Designing a nanobody against an actinomycete cupin domain

How can a binder cover exposed hydrophobic side chains while satisfying the charged groups beside them? This problem is posed by a quercetin 2,3-dioxygenase C-terminal cupin domain-containing protein from Actinomycetes, where a site made largely of β-strands mixes nonpolar residues with arginines and glutamates. The structures and binding effects described here, however plausible, are computed rather than measured.

Target sequence: MPDEAGITPGYEQLEIDHELLAGGLVPVASGMPDYADHSAIRIKNKYAAMHVARLQPGQAPITLPDAPFLHVFVARGEASMEGVGILAEGDAVRLSGGGGQQMTTGAGAEIIVWEMHATIAG

Starting nanobody: QVQLVESGGGSVQAGGSLRLSCAASGNTSRLRVRGWFRQAPGKEREGVAALIAFAGFTYYADSVKGRFTVSLDNAKNTVYLQMNSLKPEDTALYYCAASESIFGLIGGNPDEYTYWGQGTQVTVSA

In silico complex, binder last:
């Protein structure tokens, strides 16, 4: 019998864990078609995606998604964002015309990044 | 430091409803995710539902979508699981859990959760 259609639960969980250990952005909630095949939670807003990352000291910088609007929140620890500086736990930044900004951490961080394509809804 | 206490379990006929409660006490200011897990006899513990209280996002396992609803009462520091249209397959020991990491939302992974209740039994008769 061929593999079950799409993704088995165990396989998806392992790939997500690997990406989290690598410190990259992981989409976790979206209504956007671009994320339909990820292990993201499906939401009704078709123009938004929420990403999370667990940043480690010394890792390569992560790159923010390319989107008209970004909202970055530091949920734990602290992070540095290109062009903005240091963000402490609880800090948030809204970017218009965003994309490509790099983020790093000195001591570790967990961040949430929302991308919004609201101008597409028009 | 954080204590979680479930209540509301019990026996019900298929098609019925139950509401589980999970009261949190202690130093809860660093909790980021509240979730529900279940374990049927002889099976692995599986994630059922979770929410990020600050962001308002919720997660549901596919087997419960449209039937179960997770919610938070911040004033009472209590998370609820409303379970409707119950099936015999929903029979399990239900645990509430909490995580200081936003990664508690991802994939129902129990290893991301630090705090656990003792569990409340739900039994659904055919």
């Amino acid at each position: 019998m061929p593999d079950e259609a799409g993704i088995t639960p165990g396989y998806e969980q392992l790939e997500i864990d690997h990406e989290l250990l690598a410190g990259g952005l992981v989409p976790v909630a979206s209504g956007m078609p671009d994320y339909a095949d990820h292990s993201a939670i499906r939401i009704k807003n078709k123009y938004a995606a929420m990403h999370v990352a667990r940043l480690q000291p010394g890792q390569a910088p992560i790159t923010l998604p390319d989107a008209p609007f970004l909202h970055v929140f530091v949920a734990r620890g602290e992070a540095s964002m290109e062009g903005v500086g240091i963000l402490a736990e609880g800090d948030a930044v809204r970017l218009s015309g965003g994309g490509g900004q790099q983020m790093t951490t000195g001591a570790g961080a967990e961040i949430i990044v929302w991308e919004m394509h609201a101008t597409i809804a028009g | 430091q954080v204590q979680l206490v479930e209540s509301g379990g019990g026996s019900v006929q298929a098609g019925g409803s139950l509401r589980l409660s999970c009261a949190a006490s202690g130093n809860t200011s660093r909790l980021r995710v509240r979730g529900w897990f279940r374990q049927a006899p002889g099976k692995e513990r599986e994630g059922v539902a979770a929410l990020i209280a600050f962001a308002g996002f919720t997660y549901y396992a596919d087997s419960v979508k449209g039937r179960f609803t997770v919610s938070l009462d911040n004033a009472k520091n209590t998370v609820y699981l409303q379970m409707n249209s119950l099936k015999p397959e929903d029979t399990a020991l239900y645990y509430c859990a909490a995580s200081e990491s936003i990664f508690g939302l991802i994939g129902g992974n129990p290893d991301e959760y630090t705090y656990w209740g003792q569990g409340t039994q739900v039994t659904v008769s055919a």

Numbering is sequential along each chain, not by an antibody scheme. Residues belong to the binder unless assigned to the target. Each candidate is compared with the parent sequence, the best design so far, and replaces it only if predicted to be better.

1. Is the binder predicted to be worse after p.Tyr59Met/p.Ser101Thr? Prediction: Yes, it binds worse. In the parent, CDR2 Tyr59 rests against target Ile41, and CDR3 Ser101 hydrogen-bonds to target Arg54 and Glu110. The candidate cannot be placed reliably, so neither substitution can be singled out.

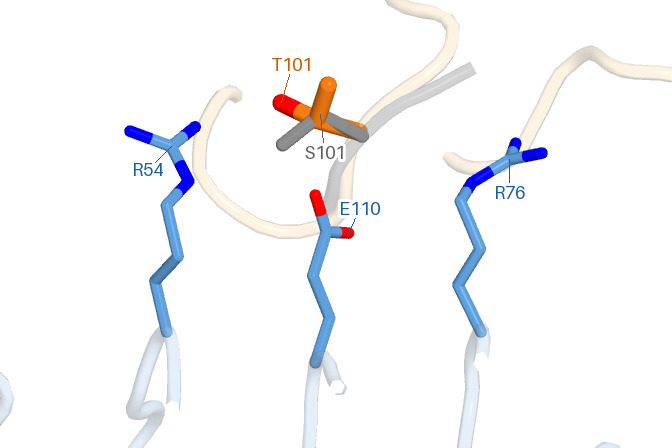
The p.Ser101Thr substitution, old side chain gray and new orange, with target Arg54, Arg76 and Glu110 in blue. Each close-up shows one of several predicted models, with close polar atoms joined by dashes; only those that persist from model to model count as bonds in the text.

2. How is p.Glu100Tyr/p.Ser101Phe expected to affect complex formation? Prediction: It is strongly disfavoured. No dependable pose emerges. Aromatic rings replace both Glu100, which pairs with target Arg76, and the small hydrogen-bonding Ser101, plausibly crowding a polar patch.

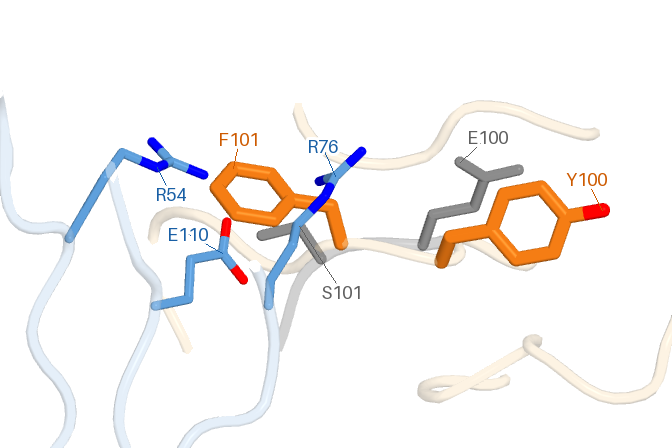
The p.Glu100Tyr/p.Ser101Phe candidate laid onto the parent pose, with target Arg54, Arg76 and Glu110.

3. Is the p.Tyr59Val candidate modelled as worse at binding? Prediction: No, it is about equivalent, and the parent stays. Valine keeps the contact with target Ile41, suggesting that the ring is dispensable. Lys65 gains a salt bridge to target Glu12, while Gly107 loses its backbone hydrogen bond to target Gln13.

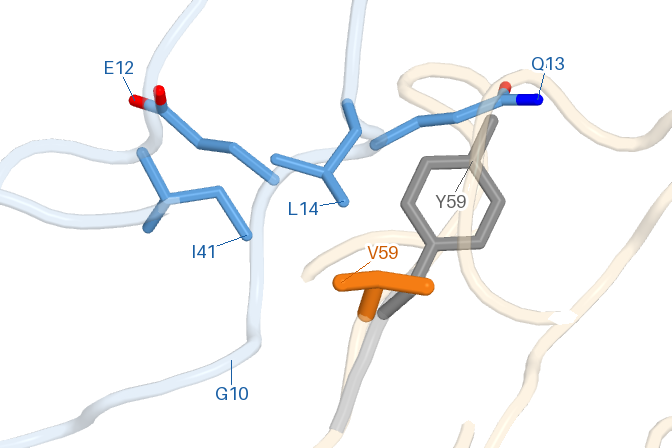
The p.Tyr59Val site, parent laid onto the new pose, with target Glu12, Gln13 and Ile41.

4. Is predicted binding worse after p.Arg30Asn/p.Phe54Asp/p.Tyr59Met? Prediction: Yes, far worse. The parent's CDR1 Arg30 pairs with target Glu89, though near the like-charged target Arg76. Phe54 in CDR2 meets target Phe73, and Tyr59 meets target Ile41. Aspartate beside a nonpolar ring may be costly, but the candidate's pose is uncertain.

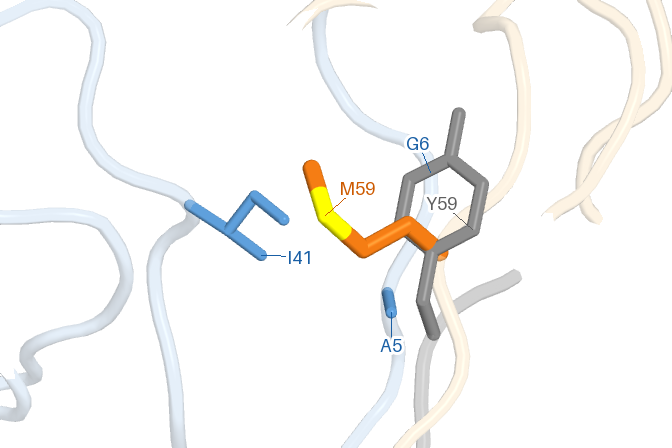
The p.Tyr59Met substitution with target Ala5, Gly6 and Ile41.

5. What should p.Ile102Val/p.Phe103Lys do to complex formation? Prediction: It is strongly disfavoured. In the parent's CDR3, Ile102 lies against target Val52, Ala75, Glu110 and Ile112, while Phe103 covers a patch including target Leu20, Val52 and Ala53. Shortening one and charging the other probably spoils this packing, although no trustworthy pose shows how.

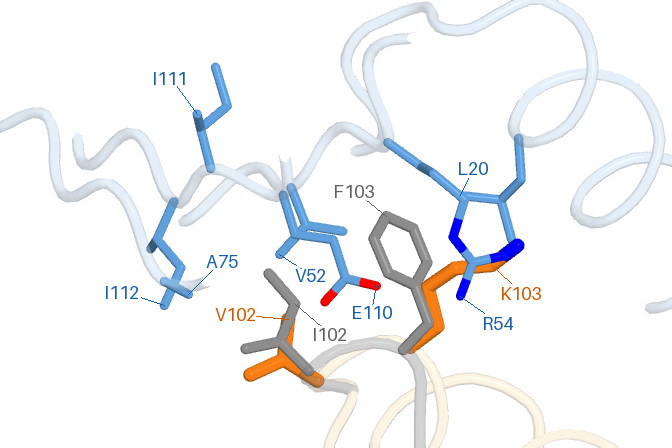
The p.Ile102Val/p.Phe103Lys candidate laid onto the parent pose, with target Leu20, Val52, Arg54 and Ile112.

6. Is the p.Phe54Val candidate expected to bind worse than its parent? Prediction: No, it is better and becomes the parent sequence. Valine still contacts target Phe73, while Arg32 loses its salt bridge to target Glu89 and Gly107 its hydrogen bond to target Gln13. The smaller side chain may fit more easily, but the contacts do not explain the gain.

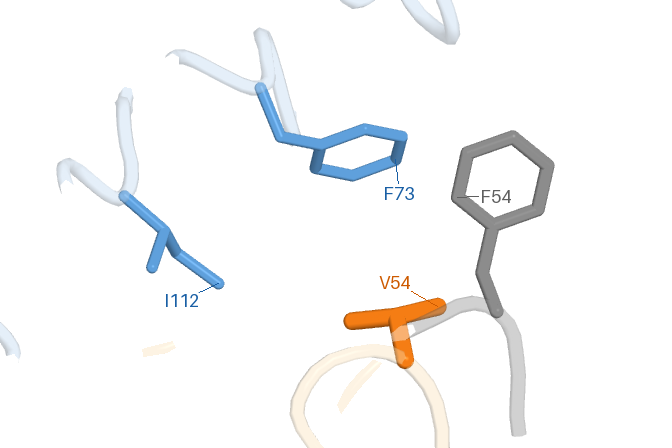
The p.Phe54Val substitution with target Phe73 and Ile112.

7. Is the binder predicted to be worse after p.Leu105Ile? Prediction: No, it binds about the same, and the parent is retained. Leu105 in CDR3 touches target Val28, whereas isoleucine finds no lasting partner. The pose moves and Arg32 regains its salt bridge, perhaps compensating.

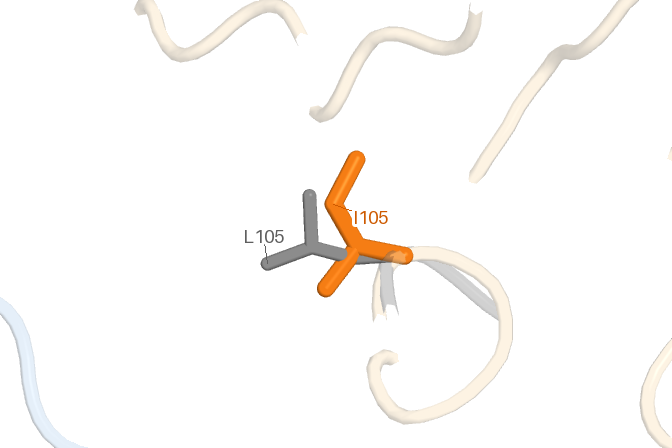
The p.Leu105Ile site, parent laid onto the new pose, with no target residue near enough to draw.

8. How should complex formation respond to p.Ile52Val/p.Ala55Lys? Prediction: It is disfavoured. In CDR2, Ile52 grazes target Ile112, and Ala55 brushes target Met50, Ile112 and Trp114. Neither replacement holds a contact in the shifted pose, though Arg32 recovers its salt bridge. Lysine probably suits this nonpolar neighbourhood poorly.

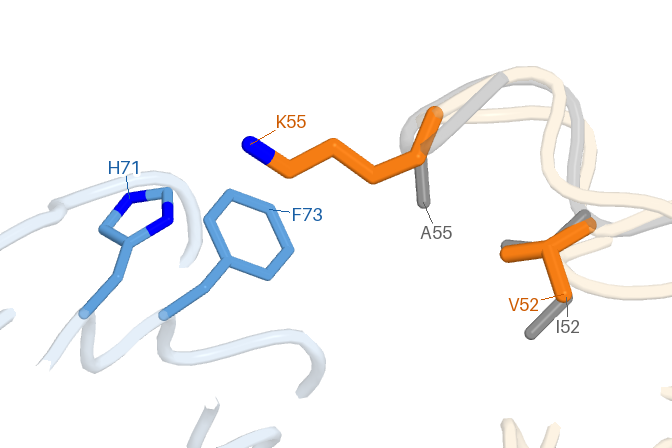
The p.Ile52Val/p.Ala55Lys sites, parent laid onto the new pose, with target His71 and Phe73.

9. Is the p.Val54Lys/p.Phe57Val candidate modelled as a poorer binder? Prediction: Yes, it is worse. Lys54 gives up the contact with target Phe73. In CDR2, Phe57 spans target Ala29, Ile41, Ile43 and Met50, of which Val57 keeps only Met50. Either loss could contribute, and the restored Arg32 salt bridge apparently does not compensate.

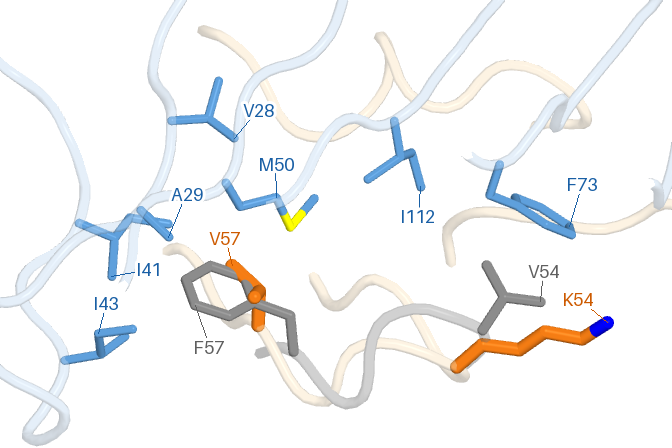
The p.Val54Lys/p.Phe57Val substitutions with target Ala29, Ile41, Met50 and Phe73.

10. Is predicted binding worse after p.Phe57Tyr/p.Tyr59Ser/p.Ser101Arg? Prediction: Yes, far worse. Two residues touching target Ile41 change, and a long cation replaces the serine bonded to target Arg54 and Glu110. Crowding and repulsion at position 101 are plausible, but there is no reliable pose to check.

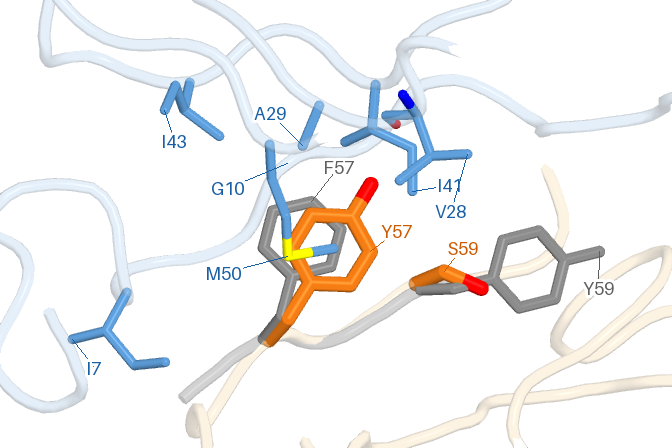
The p.Phe57Tyr/p.Tyr59Ser substitutions laid onto the parent pose, with target Ala29, Ile41, Ile43 and Met50.

11. What is the expected effect of p.Phe57Val/p.Tyr59Ser on complex formation? Prediction: It is favoured, and both substitutions carry forward. Val57 keeps target Ala29, Ile41 and Met50 and trades target Ile43 for Trp114, while Ser59 still touches target Ile41. Valine can therefore fit here, which casts suspicion on Lys54 in candidate 9.

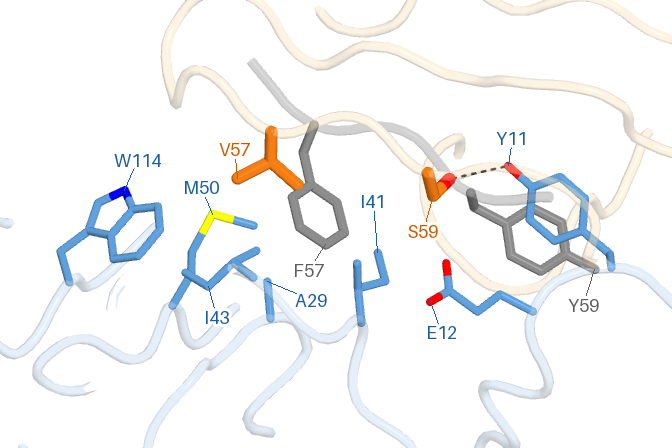
The p.Phe57Val/p.Tyr59Ser substitutions with target Ala29, Ile41, Met50 and Trp114.

12. Is the p.Ile102Pro/p.Glu112Asp candidate expected to bind worse? Prediction: Yes, it is far worse. Besides packing, Ile102 makes a backbone hydrogen bond to target Glu110, and CDR3 Glu112 pairs with target Arg54. Proline lacks a backbone NH and aspartate has less reach, so both links may suffer, though the pose is unresolved.

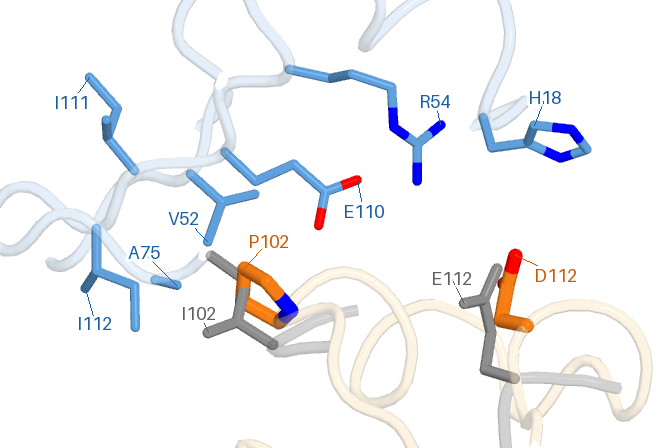
The p.Ile102Pro/p.Glu112Asp substitutions with target Val52, Arg54, Ala75 and Glu110.

13. Is the binder predicted to be worse after p.Glu100Tyr? Prediction: No, it binds about the same, so Glu100 stays. The salt bridge to target Arg76 gives way to glancing contacts with target Arg76 and Glu110, the pose moves, and Lys65 leaves target Glu12. This tolerance suggests that Phe101 is the main problem in candidate 2, although the parents differ.

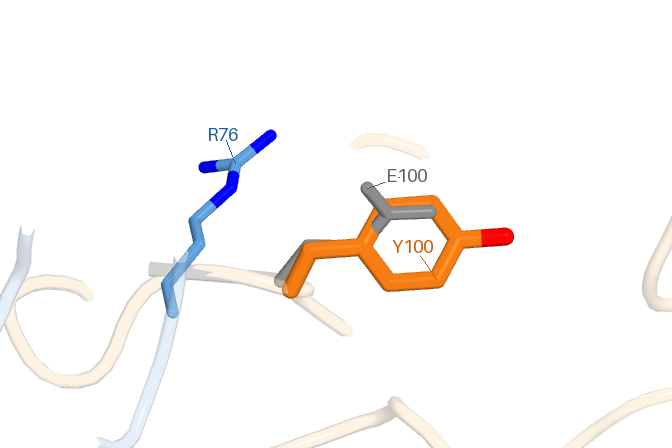
The p.Glu100Tyr substitution with target Arg76.

14. How should p.Ile52Leu/p.Ser59Tyr/p.Pro110Ile affect complex formation? Prediction: It is favoured, and all three are kept. Leu52 grazes target Met50 as well as Ile112, Tyr59 stays on target Ile41, and CDR3 position 110 has no stable contact before or after. As the pose shifts, Arg32 replaces Arg30 in pairing with target Glu89, and Glu100 gains a backbone hydrogen bond to target Arg76. Packing is lost between Arg32 and target Ala75, and between Val57 and target Ala29. No single substitution can take the credit.

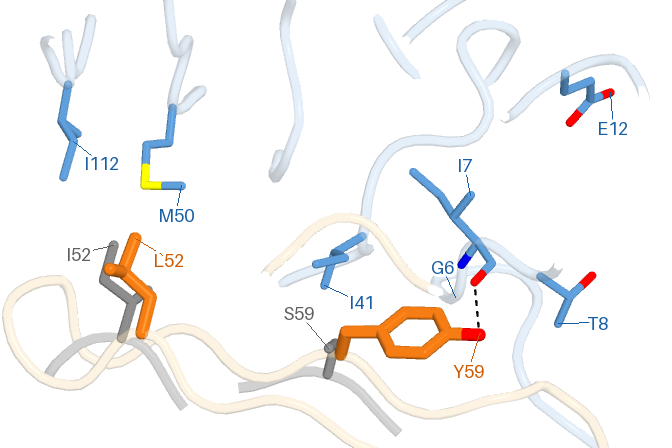
The p.Ile52Leu/p.Ser59Tyr substitutions with target Ile41, Met50 and Ile112.

15. Is the p.Val57Asn/p.Ser99Asp candidate modelled as worse at binding? Prediction: Yes, it is far worse. Val57 sits against target Ile41, Met50 and Trp114, while CDR3 Ser99 has no persistent target partner. Burying an amide in that hydrophobic patch may be costly, but without a dependable pose Asp99 cannot be excluded.

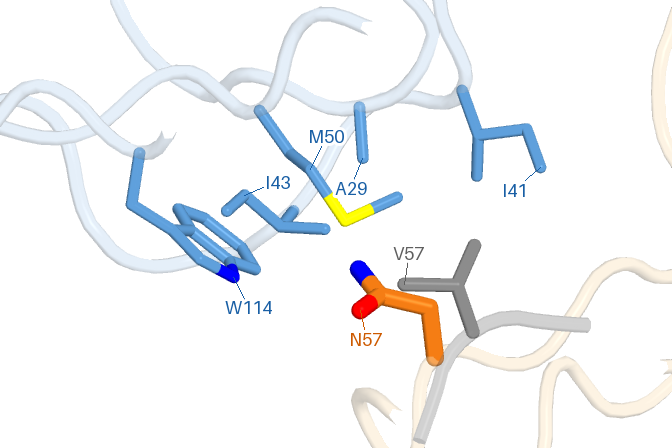
The p.Val57Asn substitution with target Ile41, Met50 and Trp114.

16. Is predicted binding worse after p.Ala55Met/p.Gly107Asp? Prediction: No, it is better, and this becomes the parent sequence. Where alanine only brushes target Met50 and Trp114, methionine settles against target Met50, Phe73 and Ile112. Leu52 also closes onto target Met50. Asp107 in CDR3 loses glycine's faint contact with target Gln13, so added packing is the likelier cause, though it is not isolated.

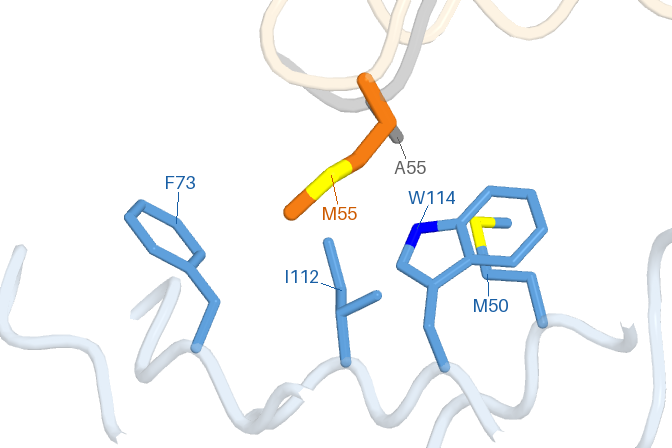
The p.Ala55Met substitution with target Met50, Phe73, Ile112 and Trp114.

17. What should p.Met55Gly do to complex formation? Prediction: It is strongly disfavoured. Glycine loses methionine's contacts with target Met50, Phe73 and Ile112, and the binder moves. New packing of Arg32 against target Ala75 and Phe103 against target Glu110 does not make up the loss. This supports Met55 as an anchor, though glycine may also loosen the loop.

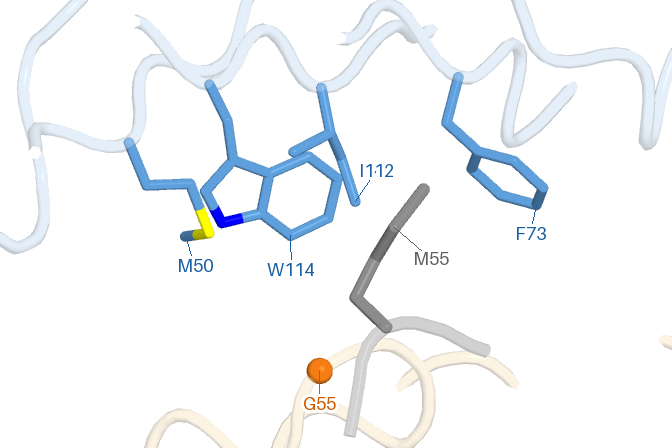
The p.Met55Gly substitution with target Met50, Phe73, Ile112 and Trp114.

Candidate 16 is the best overall and is predicted to bind far better than the starting nanobody, with a confidently modelled interface. It carries p.Ile52Leu/p.Phe54Val/p.Ala55Met/p.Phe57Val/p.Gly107Asp/p.Pro110Ile.

Final sequence: QVQLVESGGGSVQAGGSLRLSCAASGNTSRLRVRGWFRQAPGKEREGVAALLAVMGVTYYADSVKGRFTVSLDNAKNTVYLQMNSLKPEDTALYYCAASESIFGLIDGNIDEYTYWGQGTQVTVSA

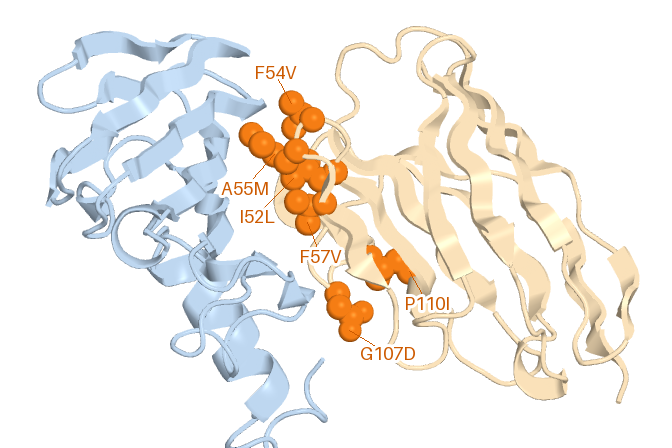
The final complex, target pale blue and binder pale orange, with side chains that differ from the start as orange spheres.

The predictions favour an aliphatic CDR2 over target Met50, Phe73, Ile112 and Trp114, with compact valines at 54 and 57, a far-reaching methionine at 55, and Leu52 alongside. In CDR3 they favour keeping hydrophobic Ile102 and Phe103 around target Val52, small polar Ser101 by target Arg54 and Glu110, and acidic Glu112 opposite target Arg54, although these positions change only in combination. Arg32 supplies a salt bridge to target Glu89, and positions 59, 100 and 105 tolerate some variation. The predictions argue against glycine at 55 and, less directly, against charge at 54, 55 or 103, asparagine at 57, bulk at 101 and proline at 102.